Q: What are the target and the starting binder?

A: The target is UPF0311 protein BDK89_2676 from Actinomycetota, possibly one domain of it: MELRHLMTIRIAVNPVESFGRFPFGERRLITFDEGTFEGADLRGTLLPGGVDWQLVAPDGTLEIRAHYALRTDRGESIEVVSEGVRAAPPEVLARLAAGEQVDPDEYYFRTHIRLSTDSERLDRLNRVLGVARGERAPGGVAIHVHEVL

The starting design is a 63-residue minibinder: NTMSPRQREDLEWLVDRARELARKIESGEGDDTDARFLGNALYRIKKLLEAFAAGDHRDVFQV

Predicted complex (target, then binder):
């Protein structure tokens, strides 16, 4: 199975909001109203109102459920649904939480992505599966999206 | 003082971003989207500094 880079999304996130401890872990909400994306055939900005409804499992595994919109520099709209995990050994998670610099290879940050658009130019994206590698970046996160060929 | 490496990196990035957006707007090249992004950057700077002032050195922008 082959992967091809589609775009890198850079999201400027707002401070995390904790909703407390639920039976299966801590519920967290991250909102974001700003970001950029760039790839071979795609570039533009995020629309406001993006969310990531996260669950922090008892072992520190972060479950990701994000939903947001992109606007290309041609005015095309793309809906993004992203789900996945960020996991690492407990000592790595502690360093991340404490605000230390951590190499992206020390943690597993992976999501699967579905895209939807009414753009004729980008219509192919309605029928692909994306996967992404995420990493902490200044002010937020970088999401390196690849299409599964 | 005792700002965490992440807090320092985020603060520097946010300030640089805000200055760039301000220059773009001042030059006449900016639009309503750039103005909104500037406001967002300033809001995030405020939240980071509030956490630091309260002695909370954890990563405020956790993902």
């Amino acid at each position: 199975m082959e992967l091809r880079h589609l775009m890198t999304i850079r999201i400027a996130v707002n401070p995390v909001e904790s909703f407390g401890r639920f039976p299966f872990g801590e519920r967290r909400l991250i909102t974001f109203d700003e970001g950029t994306f760039e790839g071979a055939d795609l570039r533009g900005t995020l629309l406001p109102g993006g969310v990531d409804w996260q669950l922090v499992a008892p072992d520190g595994t972060l479950e990701i459920r994000a939903h947001y919109a992109l606007r290309t520099d041609r005015g095309e709209s793309i809906e993004v649904v992203s789900e996945g995990v960020r996991a690492a050994p407990p000592e790595v998670l502690a360093r991340l939480a404490a605000g230390e610099q951590v190499d992206p290879d020390e943690y597993y940050f992976r999501t699967h992505i579905r895209l939807s658009t009414d753009s004729e130019r980008l219509d192919r994206l309605n029928r692909v599966l994306g996967v992404a590698r995420g990493e902490r970046a200044p002010g937020g996160v970088a999401i390196h999206v690849h299409e599964v060929l | 003082n005792t700002m965490s490496p992440r807090q320092r990196e985020d603060l520097e990035w946010l300030v640089d971003r805000a200055r760039e957006l301000a220059r773009k707007i001042e030059s006449g090249e900016g639009d309503d989207t750039d103005a909104r992004f500037l406001g967002n950057a300033l809001y995030r700077i405020k939240k980071l500094l509030e956490a630091f002032a309260a002695g909370d050195h954890r990563d405020v922008f956790q993902v």

Every structure and binding outcome here is a computer prediction, not a measurement.

Q: Where does the binder sit?

A: Its first helix and the loop before it lie against target G99, Q101 and the stretch from R136 to G139. Its second helix faces target A12, P15, D33 and E34. Its tail reaches from target A97 across V13 to V16, ending with binder V63 against target V13, I30 and V141. Each mutant is compared with the parent, the best design so far.

Q: What happens with N40->I in the second helix and V63->M at the tail's end?

A: Predicted affinity falls, and the starting design remains the parent. Binder N40 only grazes target D33 and E34, while V63 sits among hydrophobic target side chains and hydrogen-bonds through its backbone to target R86. Methionine might be too long there, but the mutant has no reliable pose, and neither edit can be singled out.

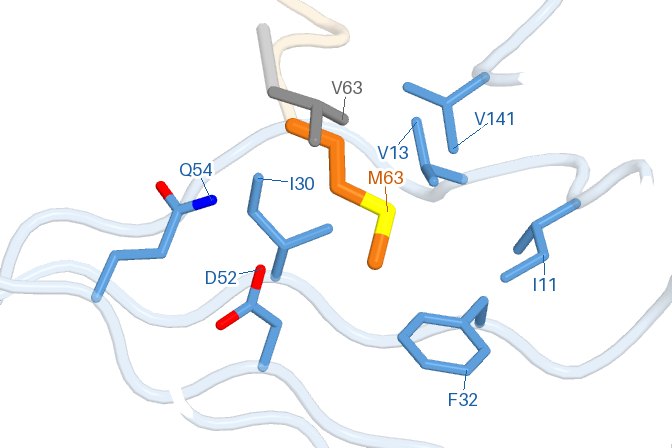
V63->M near target V13, I30 and V141, with the old side chain gray, the new one orange and target residues blue. Throughout, dashed lines are the polar contacts of just the one model drawn; the text goes by what most predictions agree on, which may be fewer bonds.

Q: And R44->K, in the second helix?

A: Predicted binding is much stronger, and this becomes the parent. The arginine lies against target A12 and forms a salt bridge with E34. Lysine instead hydrogen-bonds to the target's V13 backbone and touches N14. Binder N40 gains a hydrogen bond to target N14, W13 reaches target A12, and Q62 settles against target R28, while binder R36 loses target D33 and P48. Lysine's compact charged tip apparently suits this backbone site and lets its neighbours seat better.

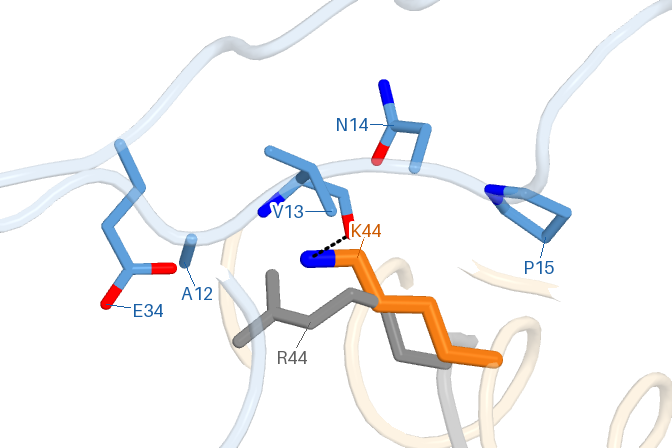
R44->K beside target A12, V13, N14 and E34.

Q: What about W13->Y in the first helix with Q62->R in the tail?

A: Predicted affinity holds about level, so neither is kept. Tyrosine covers target P138 and G139 as tryptophan does, but misses A12. Like the glutamine, binder R62 rests against target V16 and R28; it bonds to R28 through its backbone and brings two positive charges close together. The pair seems tolerated, though opposing effects could cancel.

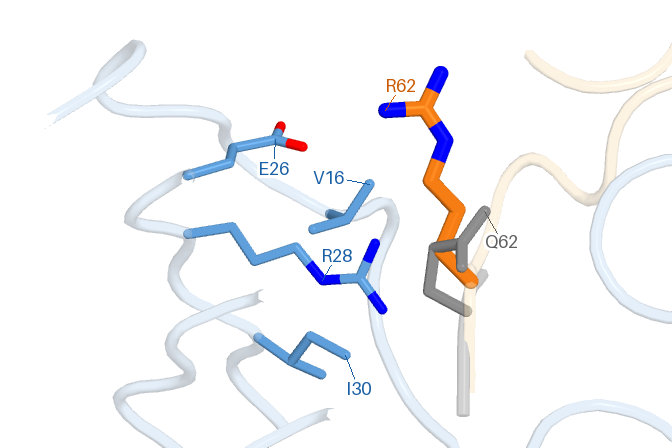
Q62->R beside target V16 and R28.

Q: How does K47->Q fare, in the second helix?

A: The model sees no real change, and K47 stays. Both side chains lie against target P15, a contact that presumably needs no charge.

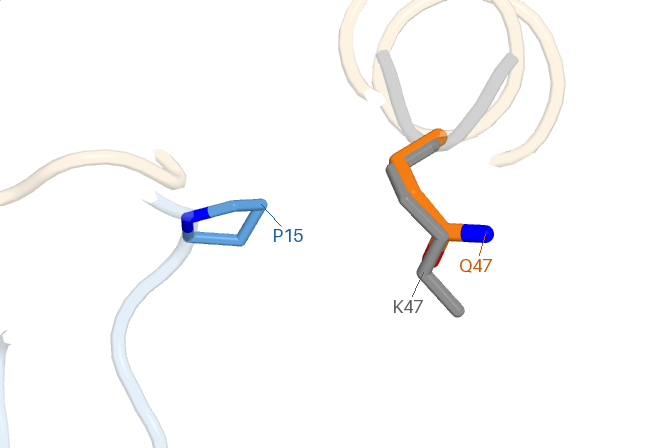
K47->Q beside target P15.

Q: What does R6->L do, early in the first helix?

A: Predicted binding is about the same, and the parent stands. Binder R6 hydrogen-bonds to the backbone of target A137 and G140, but sits near the like charge of R136. Leucine sheds both the bonds and the repulsion, which may offset each other. It keeps the backbone bond to target G99 and adds contact with E100, while binder K47 leaves target P15.

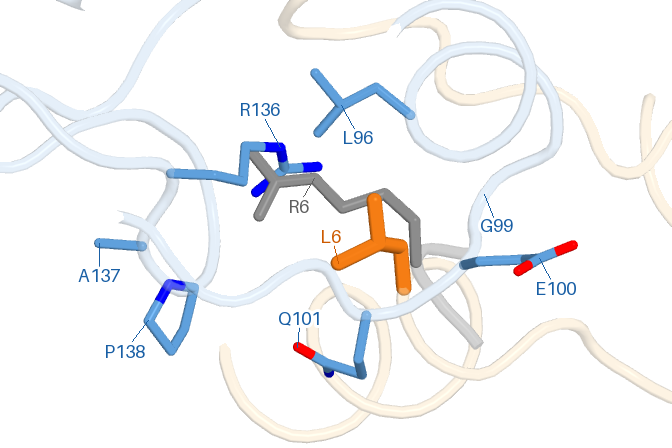
R6->L near target G99, E100 and R136.

Q: And E9->D, further along that helix?

A: Predicted affinity hardly moves, so E9 is retained. The shorter acid still touches target P138, and binder F37 picks up a contact with target D33 to no evident benefit.

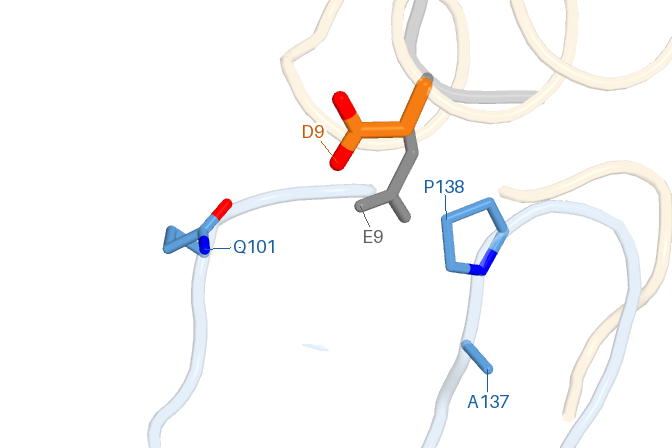
E9->D near target Q101 and P138.

Q: What about E9->V?

A: The mutant is about as likely to bind, by the model, and is not adopted. Valine also touches target P138, suggesting that this position needs no negative charge.

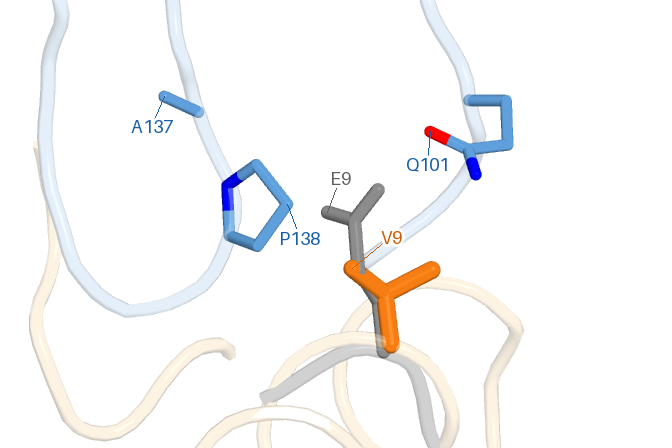
E9->V near target A137 and P138.

Q: How does P5->R fare, at the start of the first helix?

A: Predicted affinity falls sharply, and P5 stays. Proline rests against target E100 and Q101. Arginine touches only Q101, making no salt bridge with E100, and binder E9 loses target P138. A long, flexible side chain may seat this end of the helix less well.

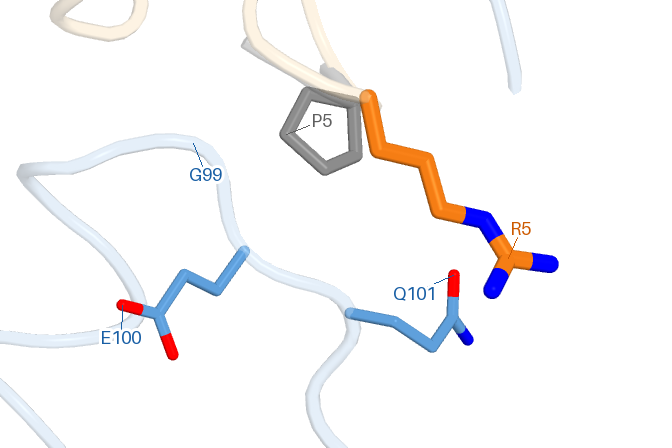
P5->R beside target G99, E100 and Q101.

Q: And S4->E, in the loop just before it?

A: Predicted binding is far weaker, so the serine remains. Binder S4 nestles against target G99. Glutamate could crowd that spot or repel target E100, but with no trustworthy pose this is conjecture.

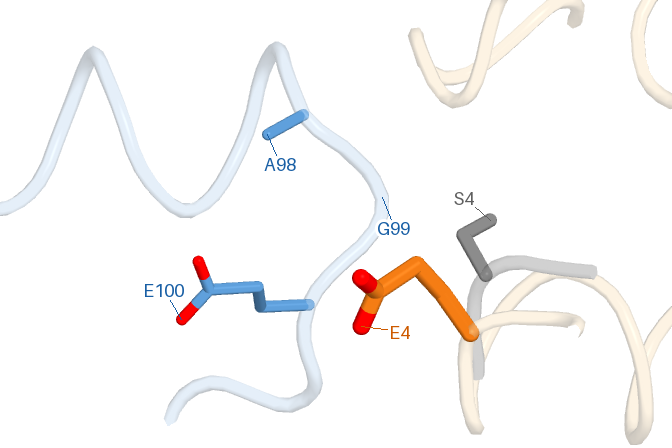
S4->E near target A98, G99 and E100.

Q: What about P5->T together with E9->A?

A: The pair is expected to reduce affinity greatly and is dropped. Threonine only brushes target G99 and Q101, giving up proline's contact with E100, and alanine scarcely reaches target P138. Both contacts loosen, so the loss cannot be assigned to one edit.

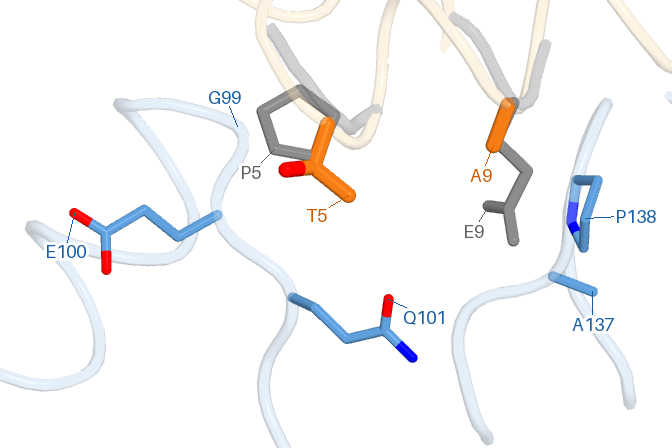
P5->T and E9->A near target G99, Q101 and P138.

Q: And P5->N with D10->H, both in the first helix?

A: This mutant is much less likely to bind, by the model, and the parent stands. The edits replace the proline against target E100 and Q101 and the aspartate bonded to the target's G139 backbone. Either could matter, and the pose is too uncertain to show new contacts.

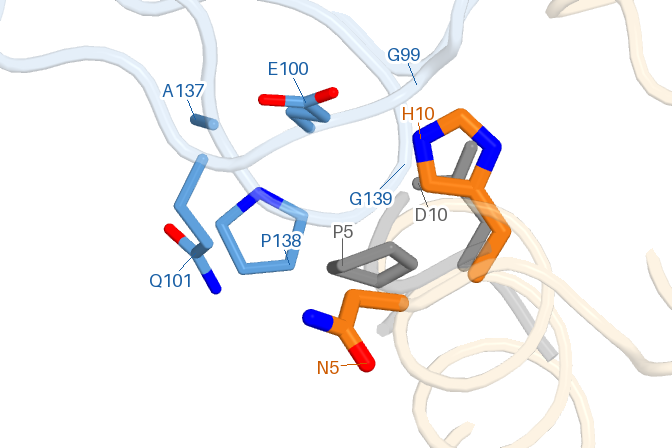
D10->H and P5->N near target E100, Q101 and G139.

Q: What happens with P5->H and R6->T?

A: Predicted affinity rises, and both join K44 in the new parent. Histidine keeps contact with target E100 and Q101 and adds a backbone-to-backbone hydrogen bond with G99, something proline cannot donate. Threonine retains position 6's backbone bond to target G99 and adds another hydrogen bond to that backbone. It gives up arginine's bonds to target A137 and G140, along with the repulsion from R136. Binder K47 and Q62 lose packing against target P15 and R28, respectively. A closer grip on G99 plausibly explains the gain, but the credit belongs to the pair.

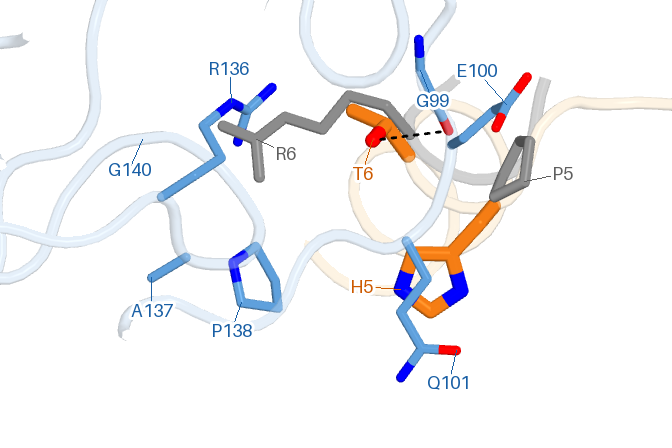
R6->T and P5->H near target G99, E100, Q101 and R136.

Q: What does H57->Q do, in the tail?

A: Predicted binding is essentially unchanged, so H57 stays. Both residues only skim target A98 and G99, leaving little to gain or lose.

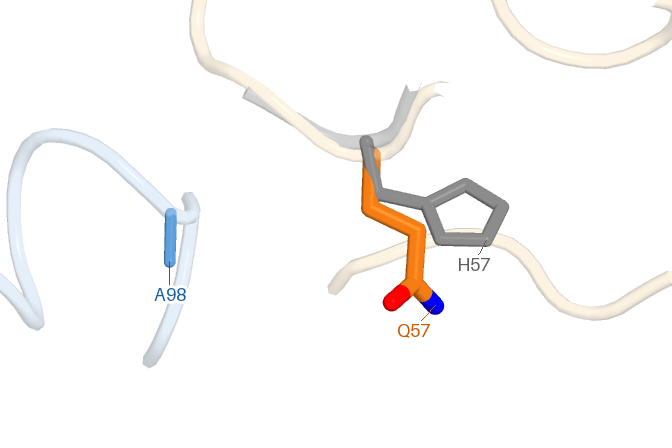
H57->Q near target A98.

Q: And H57->W?

A: Predicted binding is weaker, and the edit is set aside. Tryptophan skims target A97 as well as A98 and G99, without firm contact. Its bulk may be awkward here, but the contacts do not explain the drop.

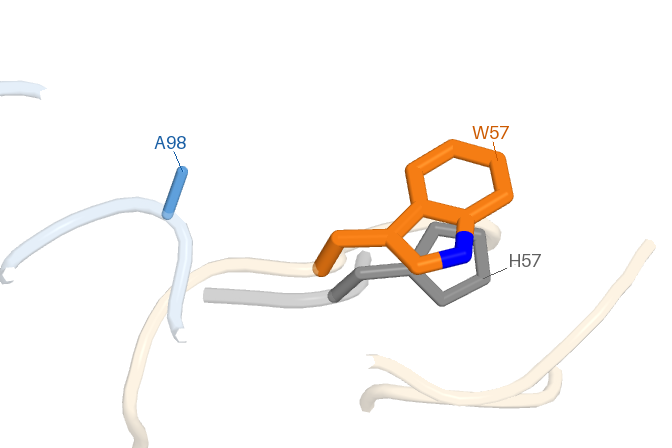
H57->W near target A98.

Q: How does F37->L fare, in the second helix?

A: It is expected to enhance affinity, and L37 enters the parent. Both side chains lie against target D33 and E34. Leucine may fit beside these acids more easily than an aromatic ring, though the unchanged contacts leave the reason open.

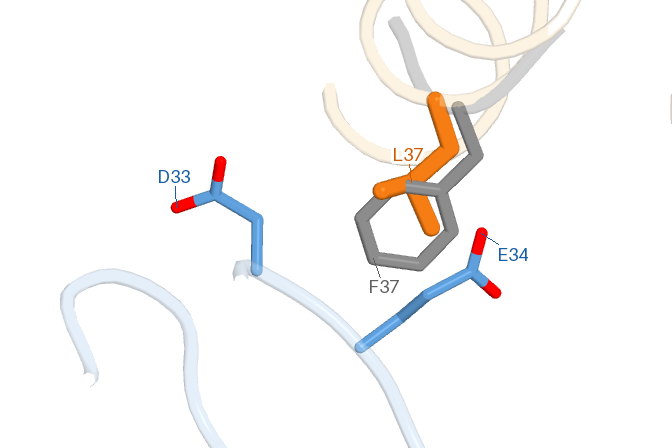
F37->L beside target D33 and E34.

Q: What about S4->F?

A: Predicted affinity falls steeply, and S4 is kept. Phenylalanine makes only glancing contact with target G99 and Q101, and binder H5 loses its backbone bond to G99. Since glutamate also does poorly, this position probably needs a small residue.

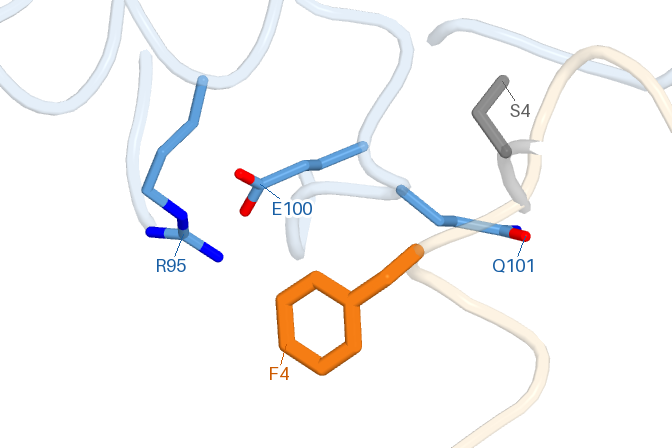
S4->F near target R95, E100 and Q101, with the old binder laid onto the new pose.

Q: And H5->D with D10->E?

A: Predicted binding is much weaker, so neither is carried forward. Binder D5 touches only target Q101, losing the G99 bond and contact with E100, whose charge may repel it. Binder E10 keeps the aspartate's salt bridge with target R136 and bond to G139, and adds packing against P138 and G139. Binder E9 gains a bond to target Q101, but in the tail F61 loses target V13, and Q62 loses target V16 and a bond to R28. The contacts cast more suspicion on D5, without isolating it.

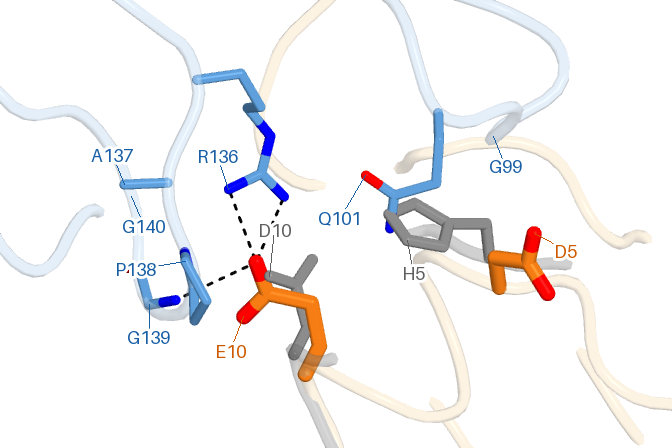
D10->E and H5->D near target G99, Q101, R136 and G139.

Q: Which design is best overall?

A: The one carrying P5->H, R6->T, F37->L and R44->K. Its predicted binding is far stronger than the starting design's, and its interface is modelled with confidence.

Its sequence is: NTMSHTQREDLEWLVDRARELARKIESGEGDDTDARLLGNALYKIKKLLEAFAAGDHRDVFQV

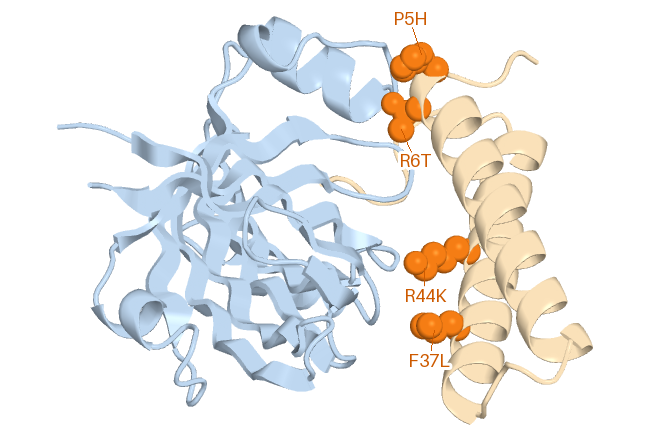
The whole final complex, with the target pale blue, the binder pale orange and side chains that differ from the start as orange spheres.

Q: What does this target want from a binder?

A: The predictions favor hydrogen bonds to its exposed backbone, supported by close packing. At target G99, they favor a small serine at binder position 4, followed by histidine and threonine together at 5 and 6. In the second helix, they favor lysine over arginine at 44, reaching the target's V13 backbone while binder N40 bonds to target N14, and leucine over phenylalanine at 37.

Other binder contacts carry the final modelled interface, though their individual worth is untested. The acids D10 and D59 pair with target R136, and R17 pairs with target E34. Aromatic W13 covers target P138 and G139, while Y43 and F61 meet target P15. Polar Q62 bonds to target R28, and compact, hydrophobic V63 sits against target V13, I30 and V141.

Binder positions 9 and 47 appear to manage without their charges. The predictions argue against large residues at 4, arginine at 5 and tryptophan at 57. They also disfavor threonine, asparagine or aspartate at 5, histidine or glutamate at 10, alanine at 9, isoleucine at 40 and methionine at 63, although each of these is seen only alongside another edit.